# Fitting a Nanobody to an Acidic Surface of a ParE-like Toxin

A surface crowded with aspartate and glutamate is chemically awkward to bind: its carboxylates are well hydrated, and a partner that covers them must compensate for the water it displaces. This site, formed largely of loops with adjoining helix and strand residues, mixed such charges with a few nonpolar side chains. It belonged to a ParE-like toxin domain-containing protein from a type II toxin-antitoxin system of Bacillales.

Target sequence: MSKDLLPYQLSKRAGKRLKKIRNSDQPLYQKMNEVITSIRIDPDIGEAKKGDLKGYSCVDVHHRGTNYEICYTVEENEEGELVLVVLLGPRENFYPELKRYLGL

The binder was a 123-residue nanobody with this starting sequence: EVQLVESGGGLVQPGRSLTLSCAASGFTVSNRVMGWYRQAPGKQRELVAAIRIRRTYYADSVKGRFTISRDNAKNSIYLQMNSLRPEDTALYYCAKLSSGGSRVFENAKADYWGQGTQVTVSS

The two are predicted to dock like this:
Amino acid sequence: MSKDLLPYQLSKRAGKRLKKIRNSDQPLYQKMNEVITSIRIDPDIGEAKKGDLKGYSCVDVHHRGTNYEICYTVEENEEGELVLVVLLGPRENFYPELKRYLGL
Amino acid sequence: EVQLVESGGGLVQPGRSLTLSCAASGFTVSNRVMGWYRQAPGKQRELVAAIRIRRTYYADSVKGRFTISRDNAKNSIYLQMNSLRPEDTALYYCAKLSSGGSRVFENAKADYWGQGTQVTVSS
Repeated sequence: MSKDLLPYQLSKRAGKRLKKIRNSDQPLYQKMNEVITSIRIDPDIGEAKKGDLKGYSCVDVHHRGTNYEICYTVEENEEGELVLVVLLGPRENFYPELKRYLGL
Repeated sequence: EVQLVESGGGLVQPGRSLTLSCAASGFTVSNRVMGWYRQAPGKQRELVAAIRIRRTYYADSVKGRFTISRDNAKNSIYLQMNSLRPEDTALYYCAKLSSGGSRVFENAKADYWGQGTQVTVSS
């Protein structure tokens, strides 16, 4: 069961944000990690994005009245599929920021 | 070199069961989207069952009768086919499906195919 998780990586920006969340909002940090684990179990749970963001998927995380997004993609290498968490944070201005981070 | 080798096909009577096997080499099945397709004479190849980590897909025509499974130690996938019907008669192919993003079963596309194993259901 535990070996039925895809490997994953965080982008540099996603990693930094998750560390800040850990220091300022432990319950949100835990919830974000639970969602990341859910993505690693089943990458199909995210909403597939269209247009410029085709190939990326997002999961909404609601916490204390604020909506957050976790955006990821699934890549494939010689060892199989890999979940790459590209960006996470509050939904406000999330998609413009995501496009700038991806150089779109 | 990628190879997918199917086995377990044959001639069976309606109502009987068969287990198809697919041994993969050149890649590991454990972290990949794998599936079974079938092609009946005069028809297009259709996805019958697929598996990704813990999520499975079944075509409506086989749901409840067929079960896909994966054995990572043997680098293999299986298709257990119960309550077989004449309309299940087809050449069955093991496939490694294209990966990426969510909803991979909705846009299923095979990257590699096996040579197929024939299943014939006839009285």

All structures and binding effects were predicted from modelled interfaces, not measured. Each design was compared with the parent sequence, meaning the best one so far. Residues are numbered sequentially along each chain, not by an antibody scheme, and all swaps were in the nanobody.

## 1. S99Y

Ser99 in CDR3 lay against target Glu76 and Glu81, hydrogen-bonding to the latter. S99Y was predicted to weaken binding greatly and was dropped. No reliable pose emerged, perhaps because the ring could not fit where the small hydroxyl had sat.

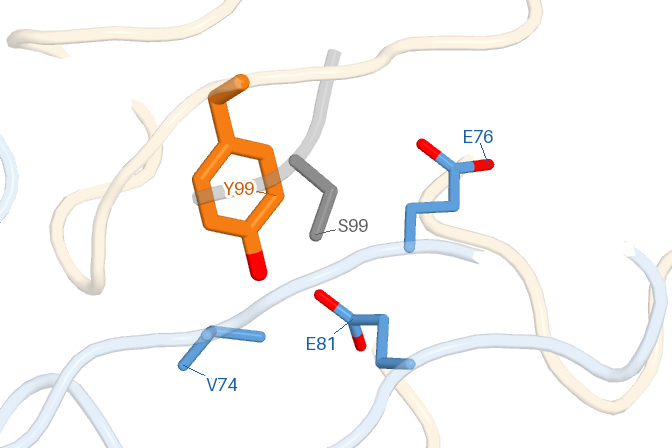
S99Y is shown with the old side chain in gray, the new one in orange, and target Val74, Glu76 and Glu81 in blue. Only one of the repeated predictions is pictured each time, with dashes for its possible hydrogen bonds; a bond that most other predictions lack is treated as absent in the text.

## 2. R54N/G101V

R54N/G101V replaced CDR2 Arg54, which rested on target Ile41, and CDR3 Gly101, which grazed target Gly55 and Val74. The modelled interface improved, and this design became the parent sequence. Asn54 touched target Lys3 and Ile41 and hydrogen-bonded to the backbones of Asp4 and Ile41, while Val101 only brushed target Val74. The short amide plausibly suited those backbone groups, although neither swap was tested alone.

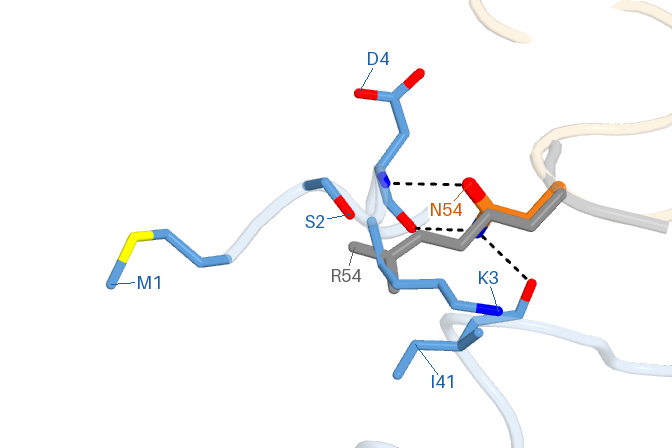
R54N is shown near target Lys3, Asp4 and Ile41.

## 3. I53V

I53V shortened CDR2 Ile53, then in contact with target Asp4 and Leu6. Predicted binding was stronger, and the swap was kept. Valine retained both contacts and also reached target Ile41, suggesting that a smaller branched side chain settled better against this partly nonpolar patch.

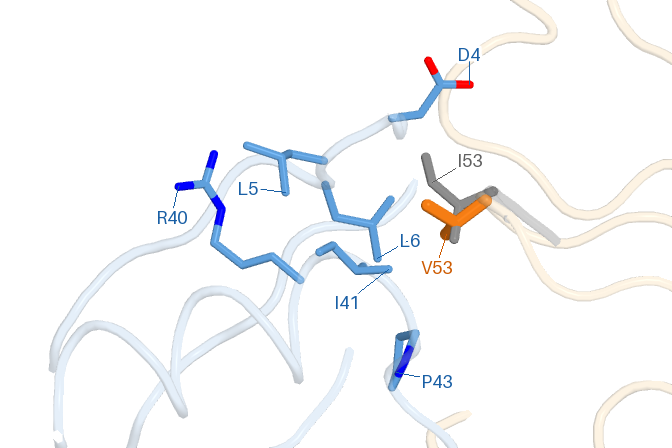
I53V is shown near target Asp4, Leu6 and Ile41.

## 4. R55Q

R55Q neutralized CDR2 Arg55, which formed salt bridges with target Asp42 and Asp44. The design underperformed in silico and was set aside. Glutamine merely touched Asp42; nearby, Asn54 gained contact with target Asp4, but Val53 lost target Ile41. The missing charge pairs probably explained the decline.

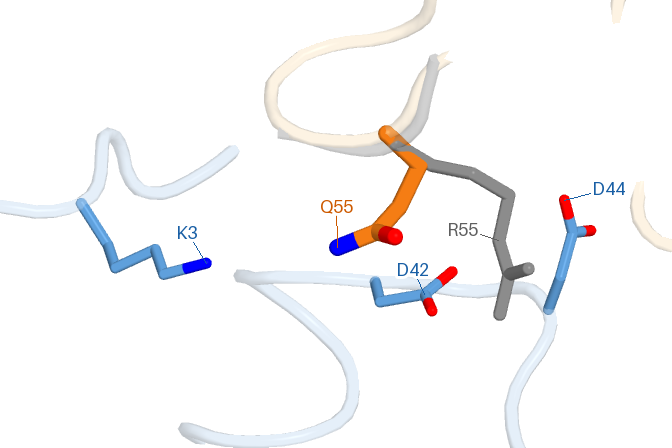
R55Q is shown beside target Asp42 and Asp44.

## 5. R52Y

Arg52 in CDR2 rested on target Pro43 and paired with target Asp44 and Glu81. With R52Y, predicted binding was far weaker, so arginine stayed. The variant could not be placed reliably, possibly because a neutral ring could not replace a cation between carboxylates.

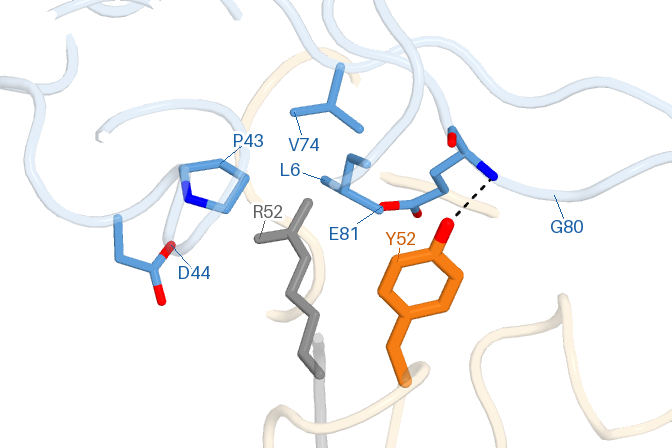
R52Y is shown near target Pro43, Asp44 and Glu81.

## 6. S30T

S30T added a methyl group to CDR1 Ser30, which had no persistent target contact. The design outperformed the parent sequence in silico and replaced it. Thr30 had no persistent contact either, so the contacts did not explain the gain.

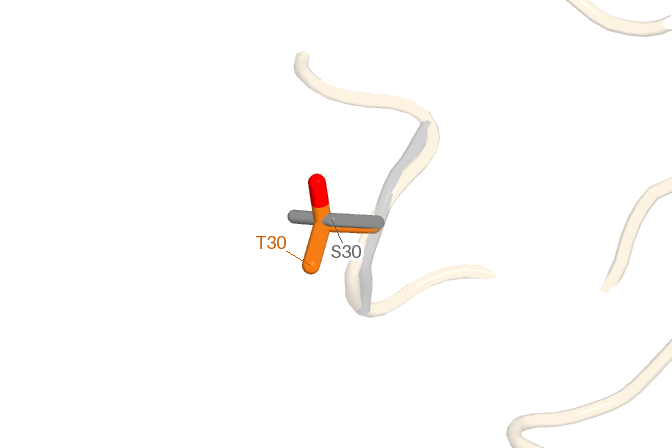
S30T is shown with no target residue close enough to draw.

## 7. N31Y

N31Y enlarged CDR1 Asn31, which touched target Leu6 and shared a backbone-to-backbone hydrogen bond with target Glu81. The modelled interface deteriorated, and the swap was discarded. Tyrosine kept those interactions, reached target Leu5, Pro7 and Gly80, and hydrogen-bonded to the Leu5 backbone. Nanobody Asn72 gained a hydrogen bond to target Asp4, but Val53 lost target Ile41. The ring may have won its contacts by unsettling the neighbouring loop.

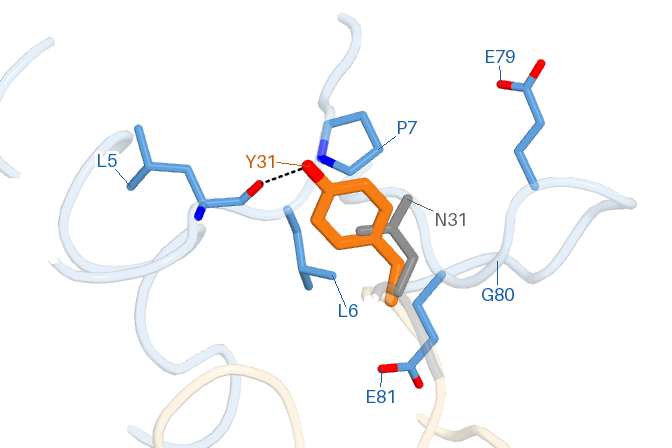
N31Y is shown among target Leu5, Leu6, Pro7 and Gly80.

## 8. R52Y

R52Y recurred in the parent sequence carrying Thr30, where Arg52 touched target Pro43 and paired with target Glu81. It was again predicted to weaken binding sharply and was dropped. No dependable pose was found, consistent with a need for positive charge here.

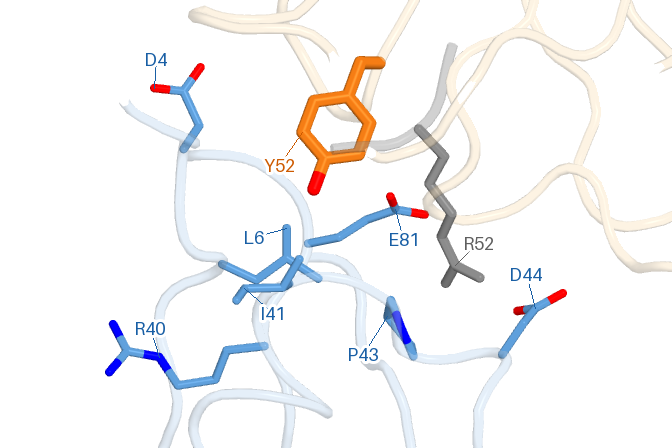
R52Y is shown near target Ile41, Pro43 and Glu81.

## 9. S99N

S99N put an amide in place of the hydroxyl lying beside target Glu76 and bonded to target Glu81. Predicted binding was much weaker, and serine was retained. Asparagine touched both glutamates but lacked the hydrogen bond, a likely cause of the loss. Elsewhere, nanobody Arg103 gained a hydrogen bond to the target Asp44 backbone, while Val101 lost target Tyr72.

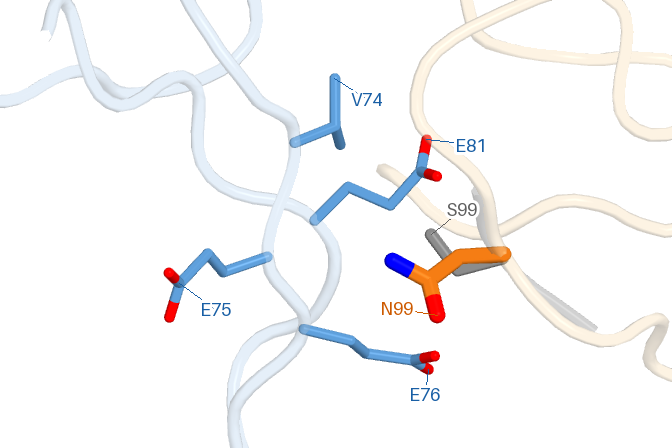
S99N is shown beside target Glu76 and Glu81.

## 10. N31E

N31E introduced an acid where Asn31 met target Leu6 and the Glu81 backbone. The design underperformed severely in silico and was abandoned. It had no convincing pose, and repulsion from target Glu79 and Glu81 was a plausible reason.

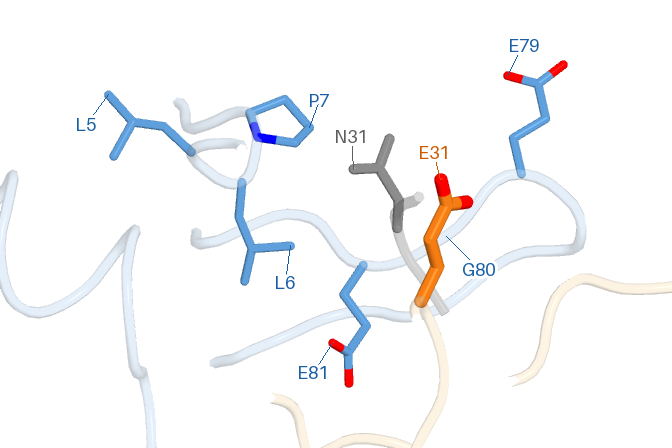
N31E is shown near target Leu6, Glu79 and Glu81.

## 11. R32A

Arg32 in CDR1 paired with target Glu76, hydrogen-bonded to the target backbone at Asn77 and Glu78, and lay against Gly80. R32A was predicted to weaken binding greatly and was not kept. The pose became uncertain, presumably because a methyl group offered that loop neither charge nor hydrogen-bond donors.

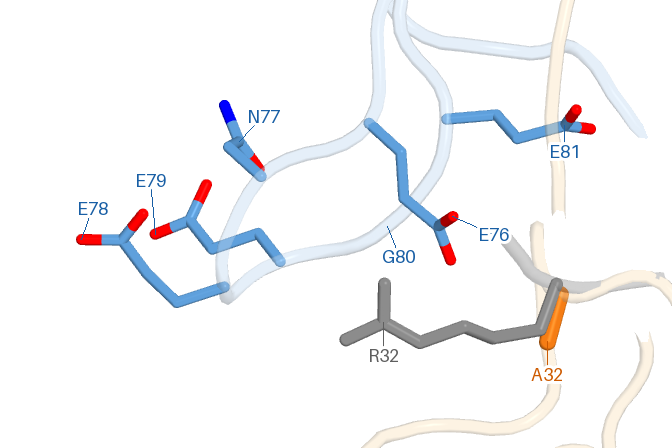
R32A is overlaid on the earlier pose beside target Glu76, Asn77, Glu78 and Gly80.

## 12. V33A

V33A trimmed CDR1 Val33, which only grazed target Glu81. Predicted binding was weaker, so valine stayed. Alanine grazed the same residue, but nanobody Val101 lost contact with target Tyr72, hinting that Val33 helped to support CDR3.

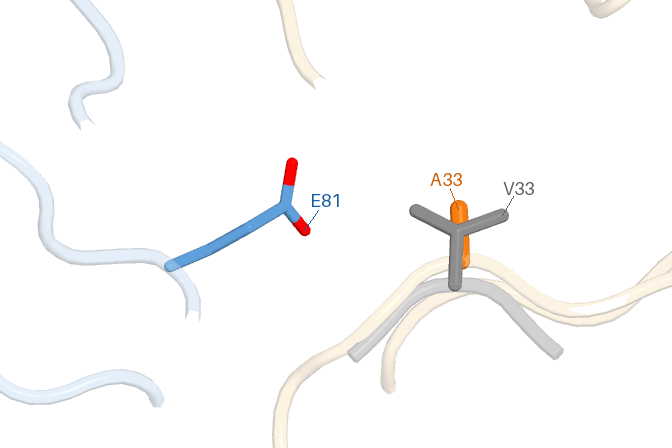
V33A is shown near target Glu81.

## 13. V101H

V101H altered Val101, which by now nestled against target Gly55, Tyr56, Tyr72 and Thr73. The modelled interface deteriorated, and the swap was dropped. Histidine touched only target Ala48 and Gly55; its larger, more polar ring probably fitted the tyrosine-lined patch less well.

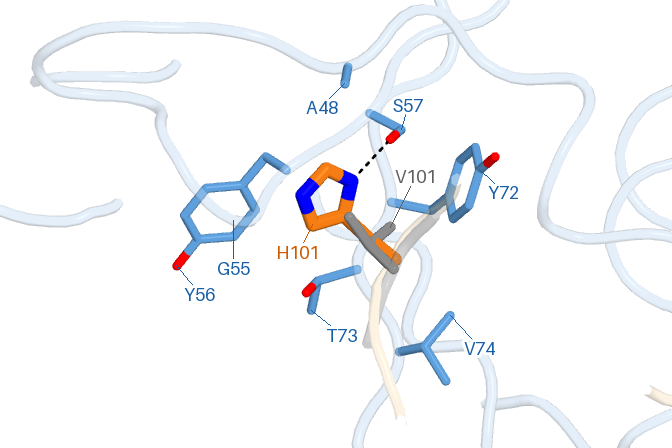
V101H is shown among target Ala48, Gly55, Tyr56 and Tyr72.

## 14. S99R

S99R placed a cation where Ser99 met target Glu76 and Glu81. The design underperformed heavily in silico and was discarded. Arginine touched target Val74, Glu75, Glu76 and Glu81, but hydrogen-bonded to the Val74 backbone instead of Glu81. Taken with tyrosine and asparagine, this suggested that small size and a well-placed hydroxyl mattered more here than complementary charge.

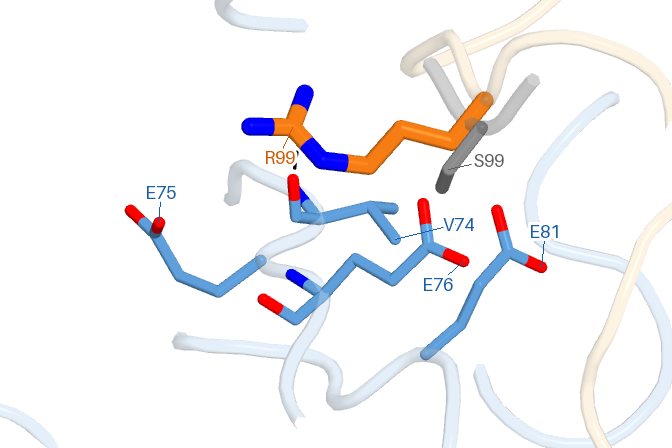
S99R is shown beside target Val74, Glu75, Glu76 and Glu81.

## 15. N31D/V101L

N31D/V101L changed Asn31, next to target Leu6 and Glu81, and Val101, on the patch around target Tyr56 and Tyr72. Predicted binding was far weaker, and neither swap was kept. No reliable pose emerged. Charge repulsion, as proposed for N31E, or leucine's bulk could have contributed, but their effects could not be separated.

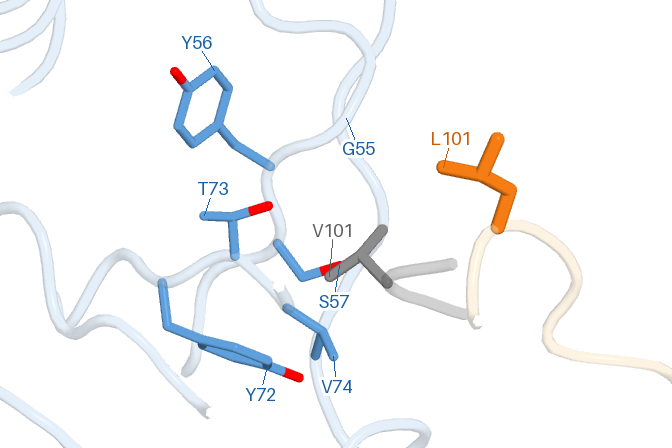
V101L is overlaid on the earlier pose near target Tyr56, Tyr72 and Thr73.

## 16. N54R/V101G

N54R/V101G restored two starting residues, replacing Asn54, bonded to the target backbone at Asp4 and Ile41, and Val101, seated against the target tyrosines. The modelled interface deteriorated markedly, and the parent sequence stood. Arg54 touched only target Ile41, and Gly101 skimmed target Pro43, Asp44, Ser57 and Val74. A hydrogen bond gained between nanobody Ser102 and target Ser57 apparently could not offset the combined losses.

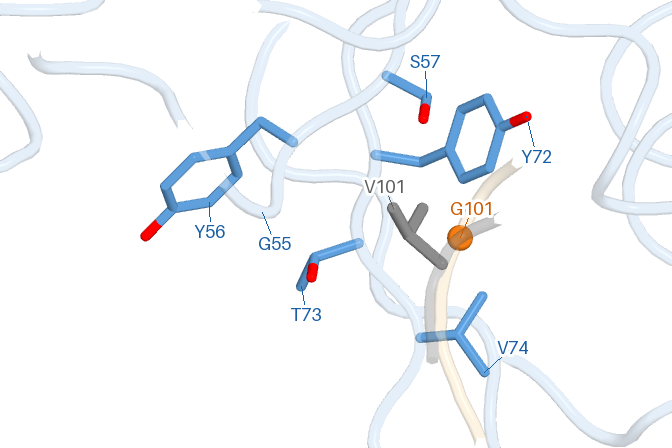
V101G is shown near target Gly55, Tyr56, Ser57 and Tyr72.

## 17. R55G/R103Y

R55G/R103Y replaced Arg55, paired with target Asp42 and Asp44, and CDR3 Arg103, whose backbone hydrogen-bonded to Asp44. Together the swaps were predicted to weaken binding greatly and were dropped. The complex could not be modelled with confidence. Losing two cations near these acids was a likely cause, though neither swap could be singled out.

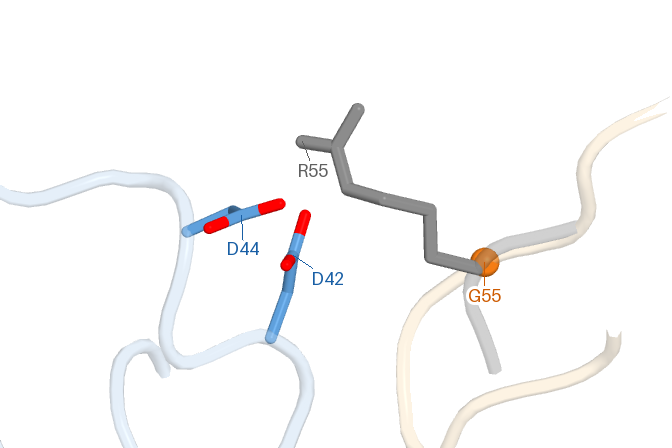
R55G is overlaid on the earlier pose beside target Asp42 and Asp44.

## 18. K96N

Lys96 in CDR3 formed a salt bridge with target Glu76. With K96N, predicted binding was much weaker, so lysine remained. No dependable pose was found. Lysine may have both held Glu76 and offset its repulsion by nearby nanobody Asp111, which a short neutral amide could not do.

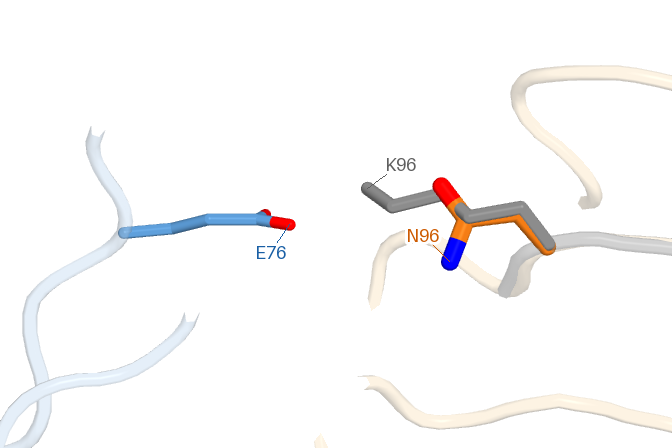
K96N is shown near target Glu76.

## The resulting design and the preferences of the site

The best design carried S30T/I53V/R54N/G101V. Its interface was modelled with confidence, and its predicted binding was far stronger than that of the starting nanobody.

Final sequence: EVQLVESGGGLVQPGRSLTLSCAASGFTVTNRVMGWYRQAPGKQRELVAAIRVNRTYYADSVKGRFTISRDNAKNSIYLQMNSLRPEDTALYYCAKLSSGVSRVFENAKADYWGQGTQVTVSS

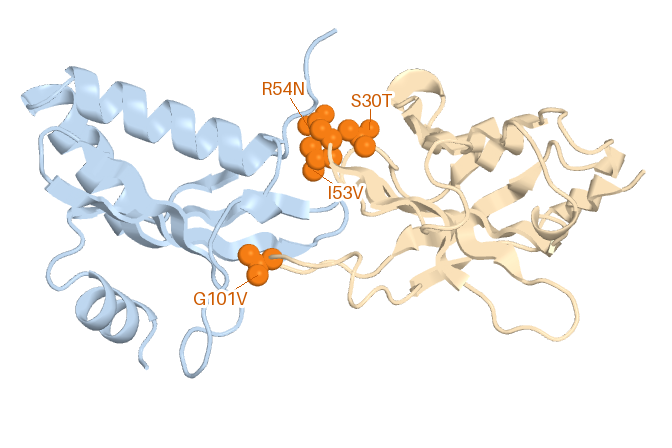
The final complex is shown with the target in pale blue, the nanobody in pale orange and the changed side chains as orange spheres.

The predictions favored a binder that met the target's acids with precisely placed cations: Arg32 and Lys96 at target Glu76, Arg52 at target Glu81, and Arg55 at target Asp42 and Asp44. Framework Arg70 also paired with target Asp4 in the final model, but was never varied.

Between these charges, the models preferred compact side chains. Ser99 supplied a hydroxyl to target Glu81, Asn31 a neutral amide beside target Leu6, and Val53 a small nonpolar group against target Leu6 and Ile41. Asn54, bonded to the target backbone, and Val101, against the target tyrosines, were favored as a pair. Thr30 and Val33 were preferred despite little direct contact.

The predictions argued against removing the interfacial cations, placing an acid at position 31, or enlarging residues 31, 99 and 101, even where a larger side chain would touch more of the target.